Side-chain replacements in a nanobody against a SWIM-type domain-containing protein

Target, a SWIM-type domain-containing protein from Gammaproteobacteria: MDNDAFRSTYRAVNERFCPYEKSILTNSCGCALARKFCIAEREGVQCSDEAAQTTCLHLLDLLRQQARFALKSTDTQSALPHAKAMRVQVGGLRGIRAALAPEQPVPSHVDDIRATILAAIEAFGSLEQLPFQLVMQQIAAYQGRKRIRRGGK

Starting nanobody, numbered sequentially along the chain: QVQLQESGGGLVQAGGSLRLSCATSTHLDDLFVMAWFRQAPGKEREFVAVLILNRDKTDYANSVKNRFTISRDNAKNTVYLQMNSLKPEDTAVYYCAAEDLPILDYKPKYFDNWGQGTQVTVSS

Predicted complex (target, then binder):
């Protein structure tokens, strides 16, 4: 399937796309509401709930706004845009998990985005009231893809 | 940061056509959305057209629907705005905008990455 045919088919079947689609497909996180599908051996992710999709989009907008300040003074200003996007998405979820359980190790994989967001709303009252300083620390610390080059084996 | 550069603006008579280009510093497959906005003197920046890159979905402001077409060329990391049947009210500075994260709506406040703009003037 060429790229134009794939994009047309993808659009027809995935109007309620998961805002975390790339992060889920790279196994950086998961979500109880995610519904994976495959078109010509290429994967996509749909959200099973429209209100949940809107909540995820709202969270990403808040994280993007906060990241404008946190990332201007770090090496991430020179990073490629896709690395910034993964940093905001996955680092943001890791930061929320750290805020919810500060005495526990920060998980490298956030297994349920929906559950994490609901727990954050319960604990902090709203997404706007997240402890963004702590969340931004995890965004700034996030390392996505590492080059693994171990010749000494 | 995504660097964006518009080109292709100019003076054209009503009924004419122009094609605007927006070149990006990154691969289009690394972006979620690219959009065109425009700003006439004394007015706020307004939505014109959007392309959701990973879904190949387009949408347009009602005032330009069926006259303007947004498209892409991945090999050149460039998005285009084909403007046909131009009217004097299309006169504005046209801006290209982009984001690498999904956004809530096609309003200027949801975009962090902007080009410098290119002037389009449509004479009667």
């Amino acid at each position: 399937m060429d790229n134009d045919a794939f994009r047309s088919t993808y659009r027809a079947v995935n109007e309620r796309f998961c805002p975390y689609e790339k992060s889920i497909l790279t196994n950086s996180c998961g979500c109880a509401l995610a519904r994976k599908f495959c078109i010509a051996e290429r994967e996509g992710v749909q959200c099973s709930d429209e209100a949940a999709q809107t909540t995820c989009l709202h969270l990403l907008d808040l994280l993007r706004q906060q990241a404008r300040f946190a990332l201007k003074s770090t090496d991430t200003q020179s990073a490629l845009p896709h690395a910034k996007a993964m940093r905001v998405q996955v680092g943001g979820l890791r930061g929320i998990r750290a805020a919810l359980a500060p005495e526990q190790p920060v998980p490298s994989h956030v297994d349920d985005i929906r559950a994490t967001i609901l727990a954050a709303i319960e604990a902090f009252g709203s997404l706007e009231q997240l402890p963004f300083q702590l969340v931004m620390q995890q965004i700034a610390a996030y390392q996505g893809r590492k080059r693994i080059r171990r010749g000494g084996k | 940061q995504v660097q964006l550069q518009e080109s292709g603006g100019g003076l054209v008579q009503a009924g004419g056509s122009l094609r605007l280009s927006c070149a990006t510093s990154t691969h289009l497959d690394d972006l979620f959305v690219m959009a065109w906005f425009r700003q006439a003197p004394g007015k706020e920046r307004e939505f014109v057209a959007v392309l959701i890159l990973n879904r190949d979905k387009t949408d347009y402001a009602n005032s330009v629907k069926n006259r303007f077409t947004i498209s892409r060329d991945n090999a050149k990391n460039t998005v285009y705005l084909q403007m046909n049947s131009l009217k004097p009210e299309d006169t504005a500075v046209y801006y290209c905008a982009a984001e690498d994260l999904p956004i809530l709506d096609y309003k200027p406040k949801y975009f962090d990455n902007w080009g410098q703009g290119t002037q389009v003037t449509v004479s009667s």

All complexes described here were computer models, so every binding outcome was predicted rather than measured.

1. The first mutant changed the binder's proline 102 to isoleucine, and the verdict was a greatly impaired binder in the prediction. Pro102, in CDR3, had rested against target Phe17, Pro19 and Leu60, but with isoleucine no reliable complex emerged. Since both residues are nonpolar, proline's compact ring or its constraint on the loop probably mattered.

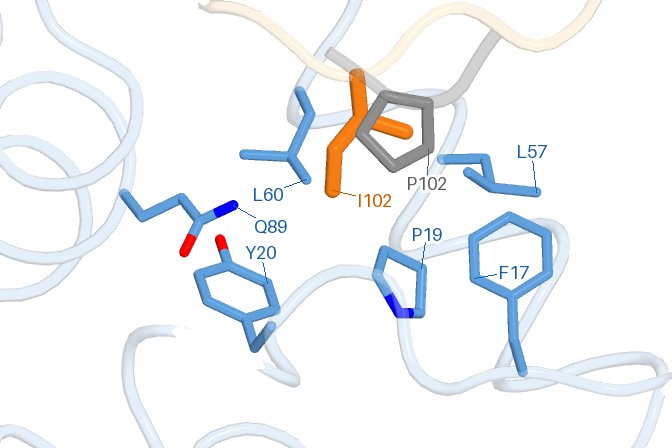
Proline 102 to isoleucine, with the old side chain gray, the new one orange and target residues, including Phe17, Pro19 and Leu60, blue. The close-ups each come from a single predicted structure, whose polar contacts are dashed; a bond that most other predictions lack is treated as absent in the text.

2. Once threonine 26 to leucine and leucine 101 to phenylalanine were introduced, the nanobody was predicted to bind more loosely. Thr26 in CDR1 had touched target Pro81, while Leu101 in CDR3 had nestled among target Arg64, Ala85, Val88 and Gln89. The mutant could not be placed with confidence, and neither replacement could be blamed alone.

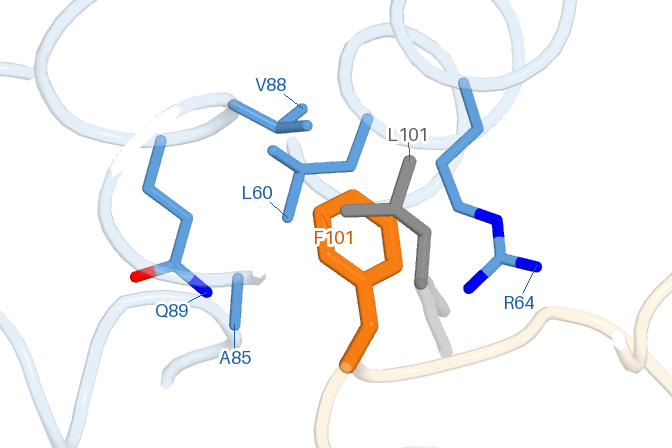
Leucine 101 to phenylalanine among target Arg64, Ala85, Val88 and Gln89.

3. Here aspartate 56 to glutamine was examined in CDR2, and it diminished predicted binding. Asp56 had lain against target Arg7 and made a backbone hydrogen bond to Arg11, though near the like-charged target Asp4. Glutamine left the binding mode uncertain, suggesting that the acid gained more from those arginines than it lost to Asp4.

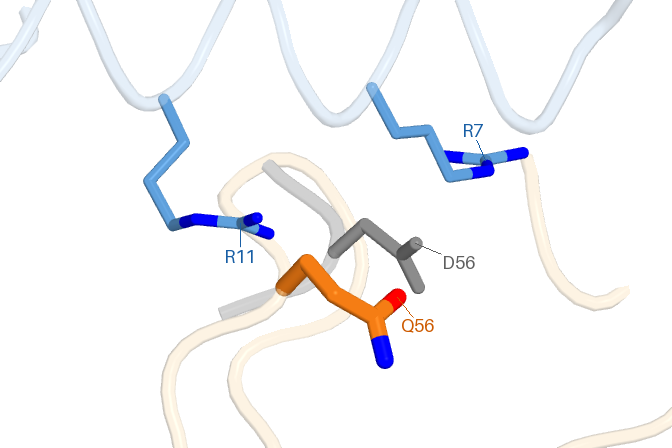
Aspartate 56 to glutamine beside target Arg7 and Arg11.

4. Carrying tyrosine 110 to phenylalanine and aspartate 112 to glutamate in CDR3, the nanobody was expected to bind more weakly than the running best, still the starting design. Tyr110 had contacted target Asp61 and Arg64, and Asp112 had formed salt bridges with target Arg64 and Arg68. No dependable arrangement emerged, so the missing hydroxyl, the longer acid or both could have been responsible.

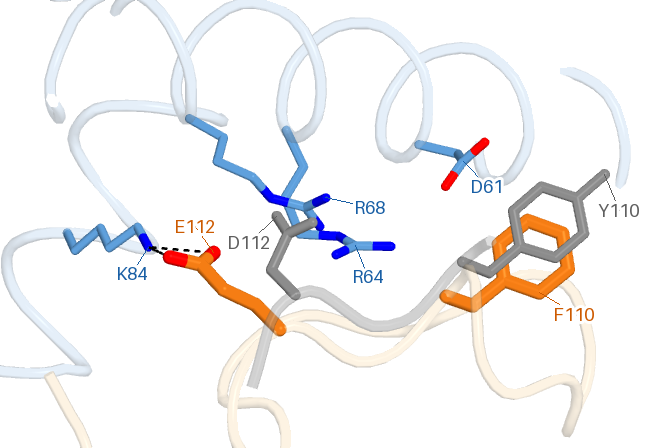
Tyrosine 110 to phenylalanine and aspartate 112 to glutamate near target Asp61, Arg64 and Arg68.

5. Asparagine 54 to arginine plus arginine 55 to tyrosine, set against the running best, gave a large predicted advantage to the mutant. In CDR2, Asn54 had only grazed target Tyr10 and Glu21. Arg54 lay against target Phe6 and Tyr10, formed a salt bridge with Glu21 and hydrogen-bonded to the backbone of Glu43, a setting that seemed to suit a long, positive side chain. Tyr55 kept its predecessor's contact with target Tyr10 but traded Glu15 and Phe17 for packing and a backbone hydrogen bond with Arg11. Binder Asp100 also gained a hydrogen bond to the backbone of target Ala85. Both replacements were carried forward and shared the credit.

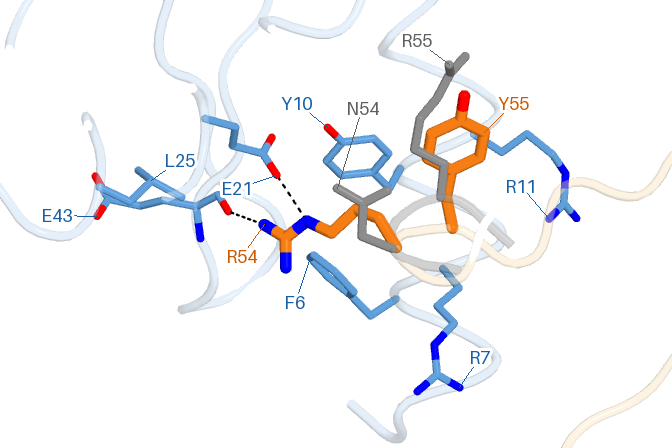
Asparagine 54 to arginine and arginine 55 to tyrosine with target Phe6, Tyr10, Arg11, Glu21 and Glu43.

6. For phenylalanine 32 to tryptophan with leucine 101 to tryptophan, the computed verdict was a much poorer binder. Position 32 in CDR1 still met target Phe17. Trp101 gained target Leu60 but lost Gln89, and neighbouring binder Asp100 lost its hold on target Ala85. Crowding in CDR3 was plausible, although this mutant alone could not separate the replacements.

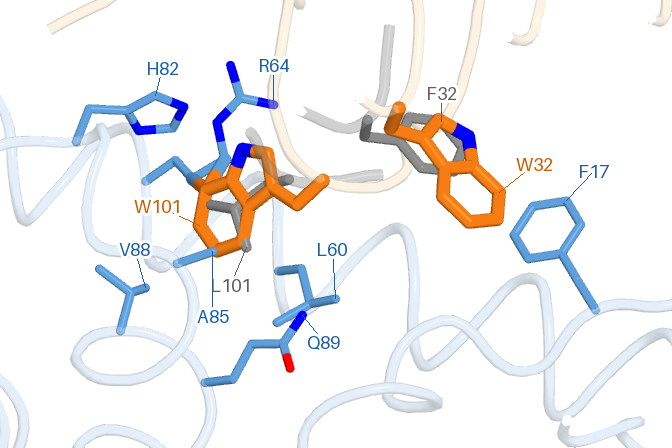
Phenylalanine 32 to tryptophan and leucine 101 to tryptophan with target Phe17, Leu60, Ala85 and Val88.

7. With proline 102 to valine in place, the nanobody was predicted to bind far more loosely. Proline's fit against target Phe17, Pro19 and Leu60 gave way to an uncertain complex. A smaller branched residue thus failed as isoleucine had, again pointing to a need for the ring.

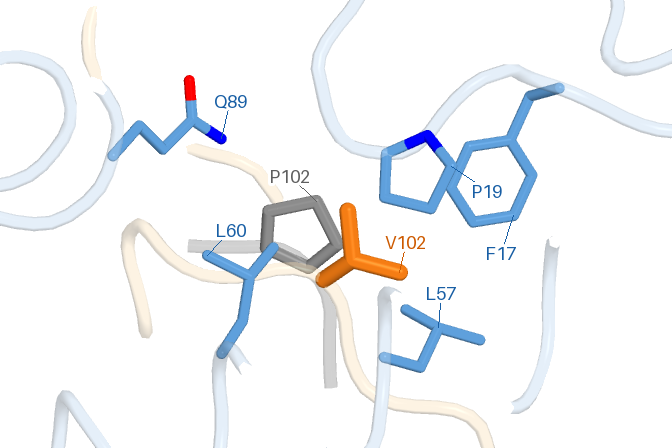
Proline 102 to valine, overlaid on the earlier design's pose, near target Phe17, Pro19 and Leu60.

8. Here phenylalanine 32 to tryptophan was examined alone, and it enhanced predicted binding. Both rings leaned on target Phe17, so the contacts offered no clear explanation, though the larger indole may have covered it better. Trp32 joined the running best, and the result implicated Trp101 in the loss seen with mutant 6.

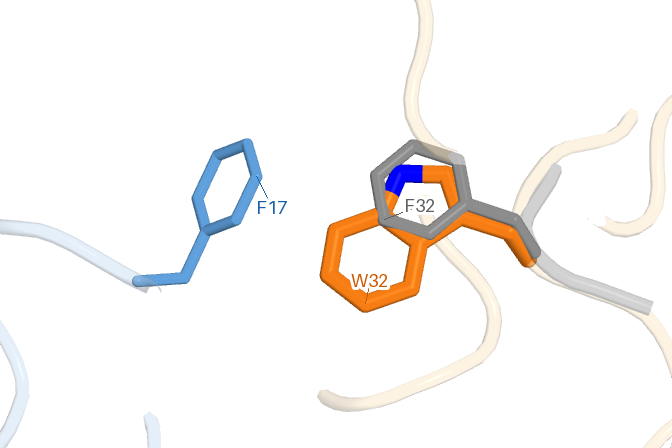
Phenylalanine 32 to tryptophan beside target Phe17.

9. Carrying tyrosine 110 to arginine, the nanobody was expected to be a stronger binder than the running best. Arg110 preserved the packing against target Asp61 and the backbone hydrogen bond to target Arg64, and added a salt bridge with Asp61. Placing a positive charge against that helix-borne acid probably explained the gain, and Arg110 was kept.

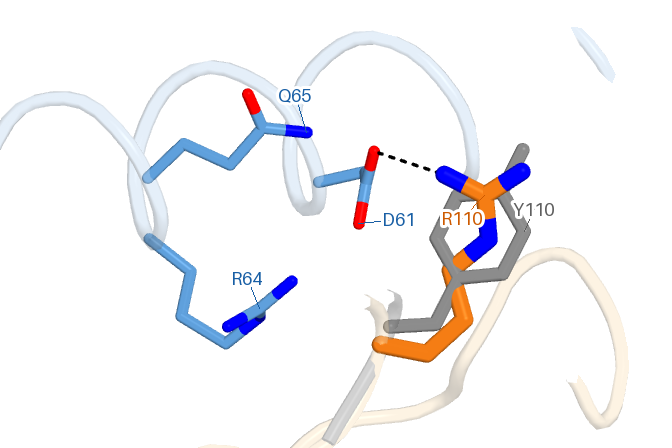
Tyrosine 110 to arginine near target Asp61, Arg64 and Gln65.

10. Tryptophan 32 to lysine versus the running best came out heavily in favor of the running best in predicted binding. Trp32 had rested on target Phe17, whereas lysine found no lasting partner. A flexible, charged chain was apparently a poor substitute for an aromatic face.

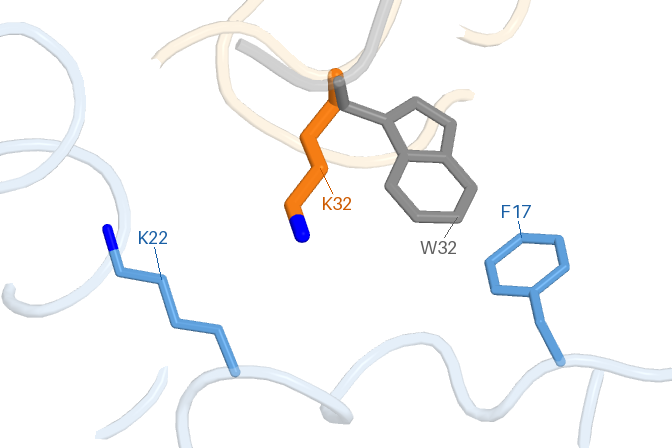
Tryptophan 32 to lysine near target Phe17 and Lys22.

11. The modelled verdict on arginine 54 to valine was an impaired binder. Valine merely brushed target Arg7, giving up arginine's contacts with Phe6, Tyr10, Glu21 and Glu43. Farther away, binder Glu99 lost its salt bridge to target Lys84, and binder Asp100 its hydrogen bond to Ala85. Valine presumably lacked both the reach and the charge for this site.

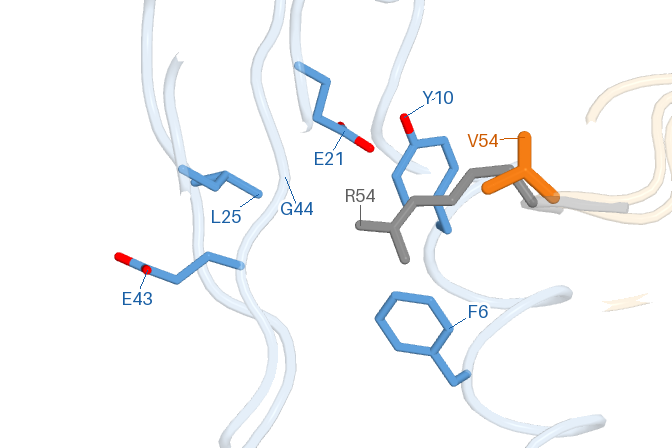
Arginine 54 to valine with target Phe6, Tyr10, Glu21 and Glu43.

12. Once tyrosine 55 to glutamate and arginine 110 to tyrosine were introduced, predicted binding became much looser. Glu55 still touched target Tyr10 and Arg11 but lost the backbone hydrogen bond to Arg11, and Tyr110 gave up the salt bridge with target Asp61. At target Arg64, binder Glu99 gained a salt bridge while binder Lys109 lost a backbone hydrogen bond. Undoing mutant 9 likely explained part of the drop, and Glu55 may have deepened it.

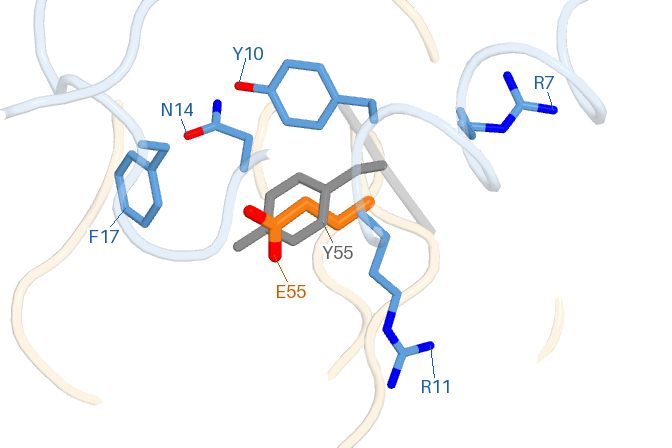
Tyrosine 55 to glutamate near target Arg7, Tyr10 and Arg11.

13. Here arginine 54 to lysine and arginine 110 to serine were examined together, and they sharply diminished computed binding. Lys54 retained target Tyr10 and the Glu21 salt bridge but lost Phe6 and the Glu43 backbone. Ser110 kept only the backbone hydrogen bond to target Arg64, letting go of Asp61. Charge alone may not have replaced arginine's flat guanidinium group at 54, but the two effects could not be separated.

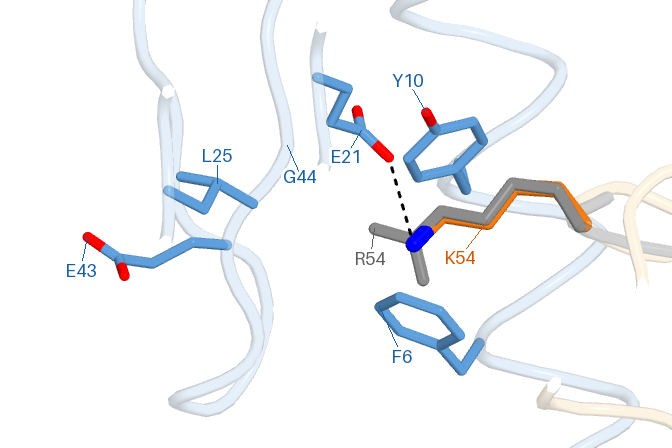
Arginine 54 to lysine with target Phe6, Tyr10, Glu21 and Glu43.

14. Carrying arginine 110 to tyrosine and phenylalanine 111 to tyrosine, the nanobody was expected to bind far more weakly than the running best. The salt bridge to target Asp61 disappeared, while either ring at 111 only skimmed target Arg64. The nanobody also shifted: its Tyr55 reached target Phe17, its Arg54 came off Phe6 and Tyr10, and its Asp29 lost a salt bridge to Arg7. The local contacts did not explain that movement.

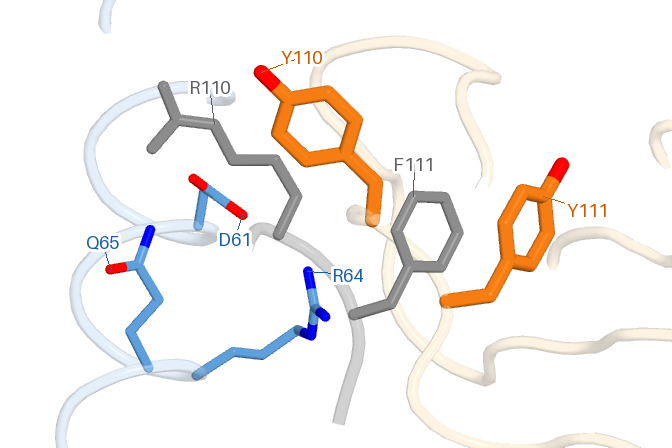
Arginine 110 to tyrosine and phenylalanine 111 to tyrosine near target Asp61, Arg64 and Gln65.

15. Comparing leucine 101 to proline with the running best gave the running best a wide predicted advantage. Leucine had filled the space among target Arg64, Ala85, Val88 and Gln89, and proline yielded no convincing complex. Together with the aromatic replacements, this suggested a site fitted to leucine's size and shape, though proline may also have distorted the loop.

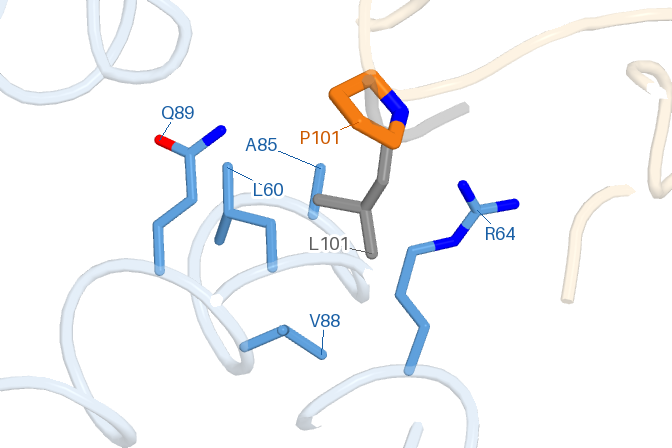
Leucine 101 to proline among target Arg64, Ala85, Val88 and Gln89.

16. For proline 102 to lysine, the predicted verdict was a severely impaired binder. Pro102 had sat against target Phe17 and Pro19, and the mutant had no trustworthy placement. A charge probably suited this nonpolar patch poorly, but isoleucine and valine had failed too, making loss of proline's shape the likelier common cause.

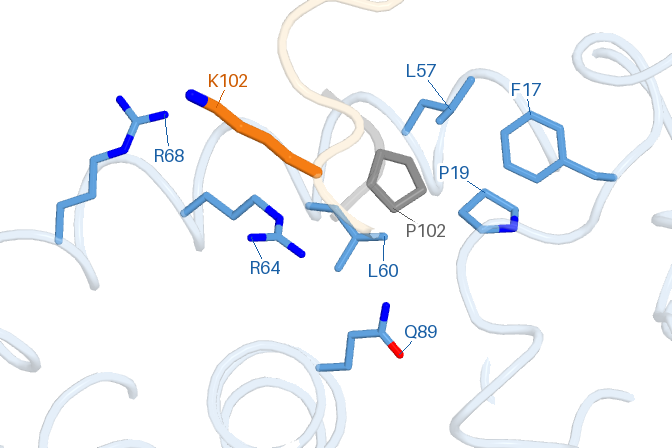
Proline 102 to lysine near target Phe17, Pro19, Leu57 and Leu60.

The best design overall was mutant 9, which combined Trp32, Arg54, Tyr55 and Arg110. It was predicted to bind far better than the starting nanobody, with a confidently modelled interface.

Its sequence: QVQLQESGGGLVQAGGSLRLSCATSTHLDDLWVMAWFRQAPGKEREFVAVLILRYDKTDYANSVKNRFTISRDNAKNTVYLQMNSLKPEDTAVYYCAAEDLPILDYKPKRFDNWGQGTQVTVSS

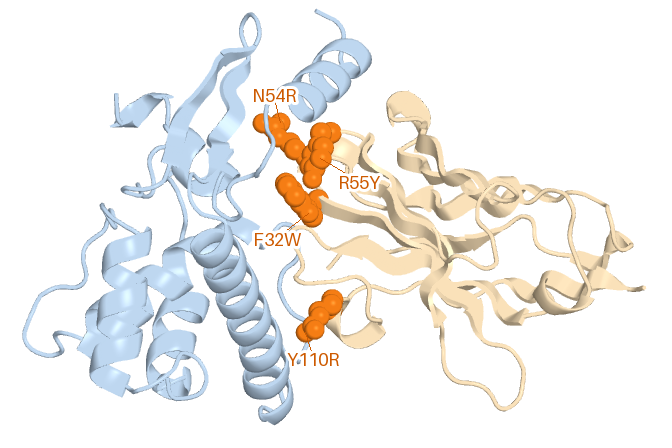
The final complex, with the target pale blue, the binder pale orange and side chains that differ from the start as orange spheres.

Against this target, the predictions favored a closely fitted nonpolar centre in CDR3, with binder Leu101 against target Ala85 and Val88, and binder Pro102 against target Phe17 and Pro19. Phe17 was also best served by a large aromatic at binder position 32. Around that centre they favored complementary charges: arginine at 54 reaching target Glu21 alongside Phe6 and Tyr10, arginine at 110 for target Asp61, and aspartate at 56 for target Arg7. Tyrosine at 55, against target Tyr10 and Arg11, and aspartate at 112, against target Arg64 and Arg68, also belonged to the best interface, although neither was tested alone.

The predictions argued against replacing Pro102, putting a bulky ring or proline at 101, placing lysine at 32, or removing the charges at 54, 56 and 110. Extra bulk appeared to help only where the site could use it, as tryptophan was favored at 32 and apparently disfavored at 101.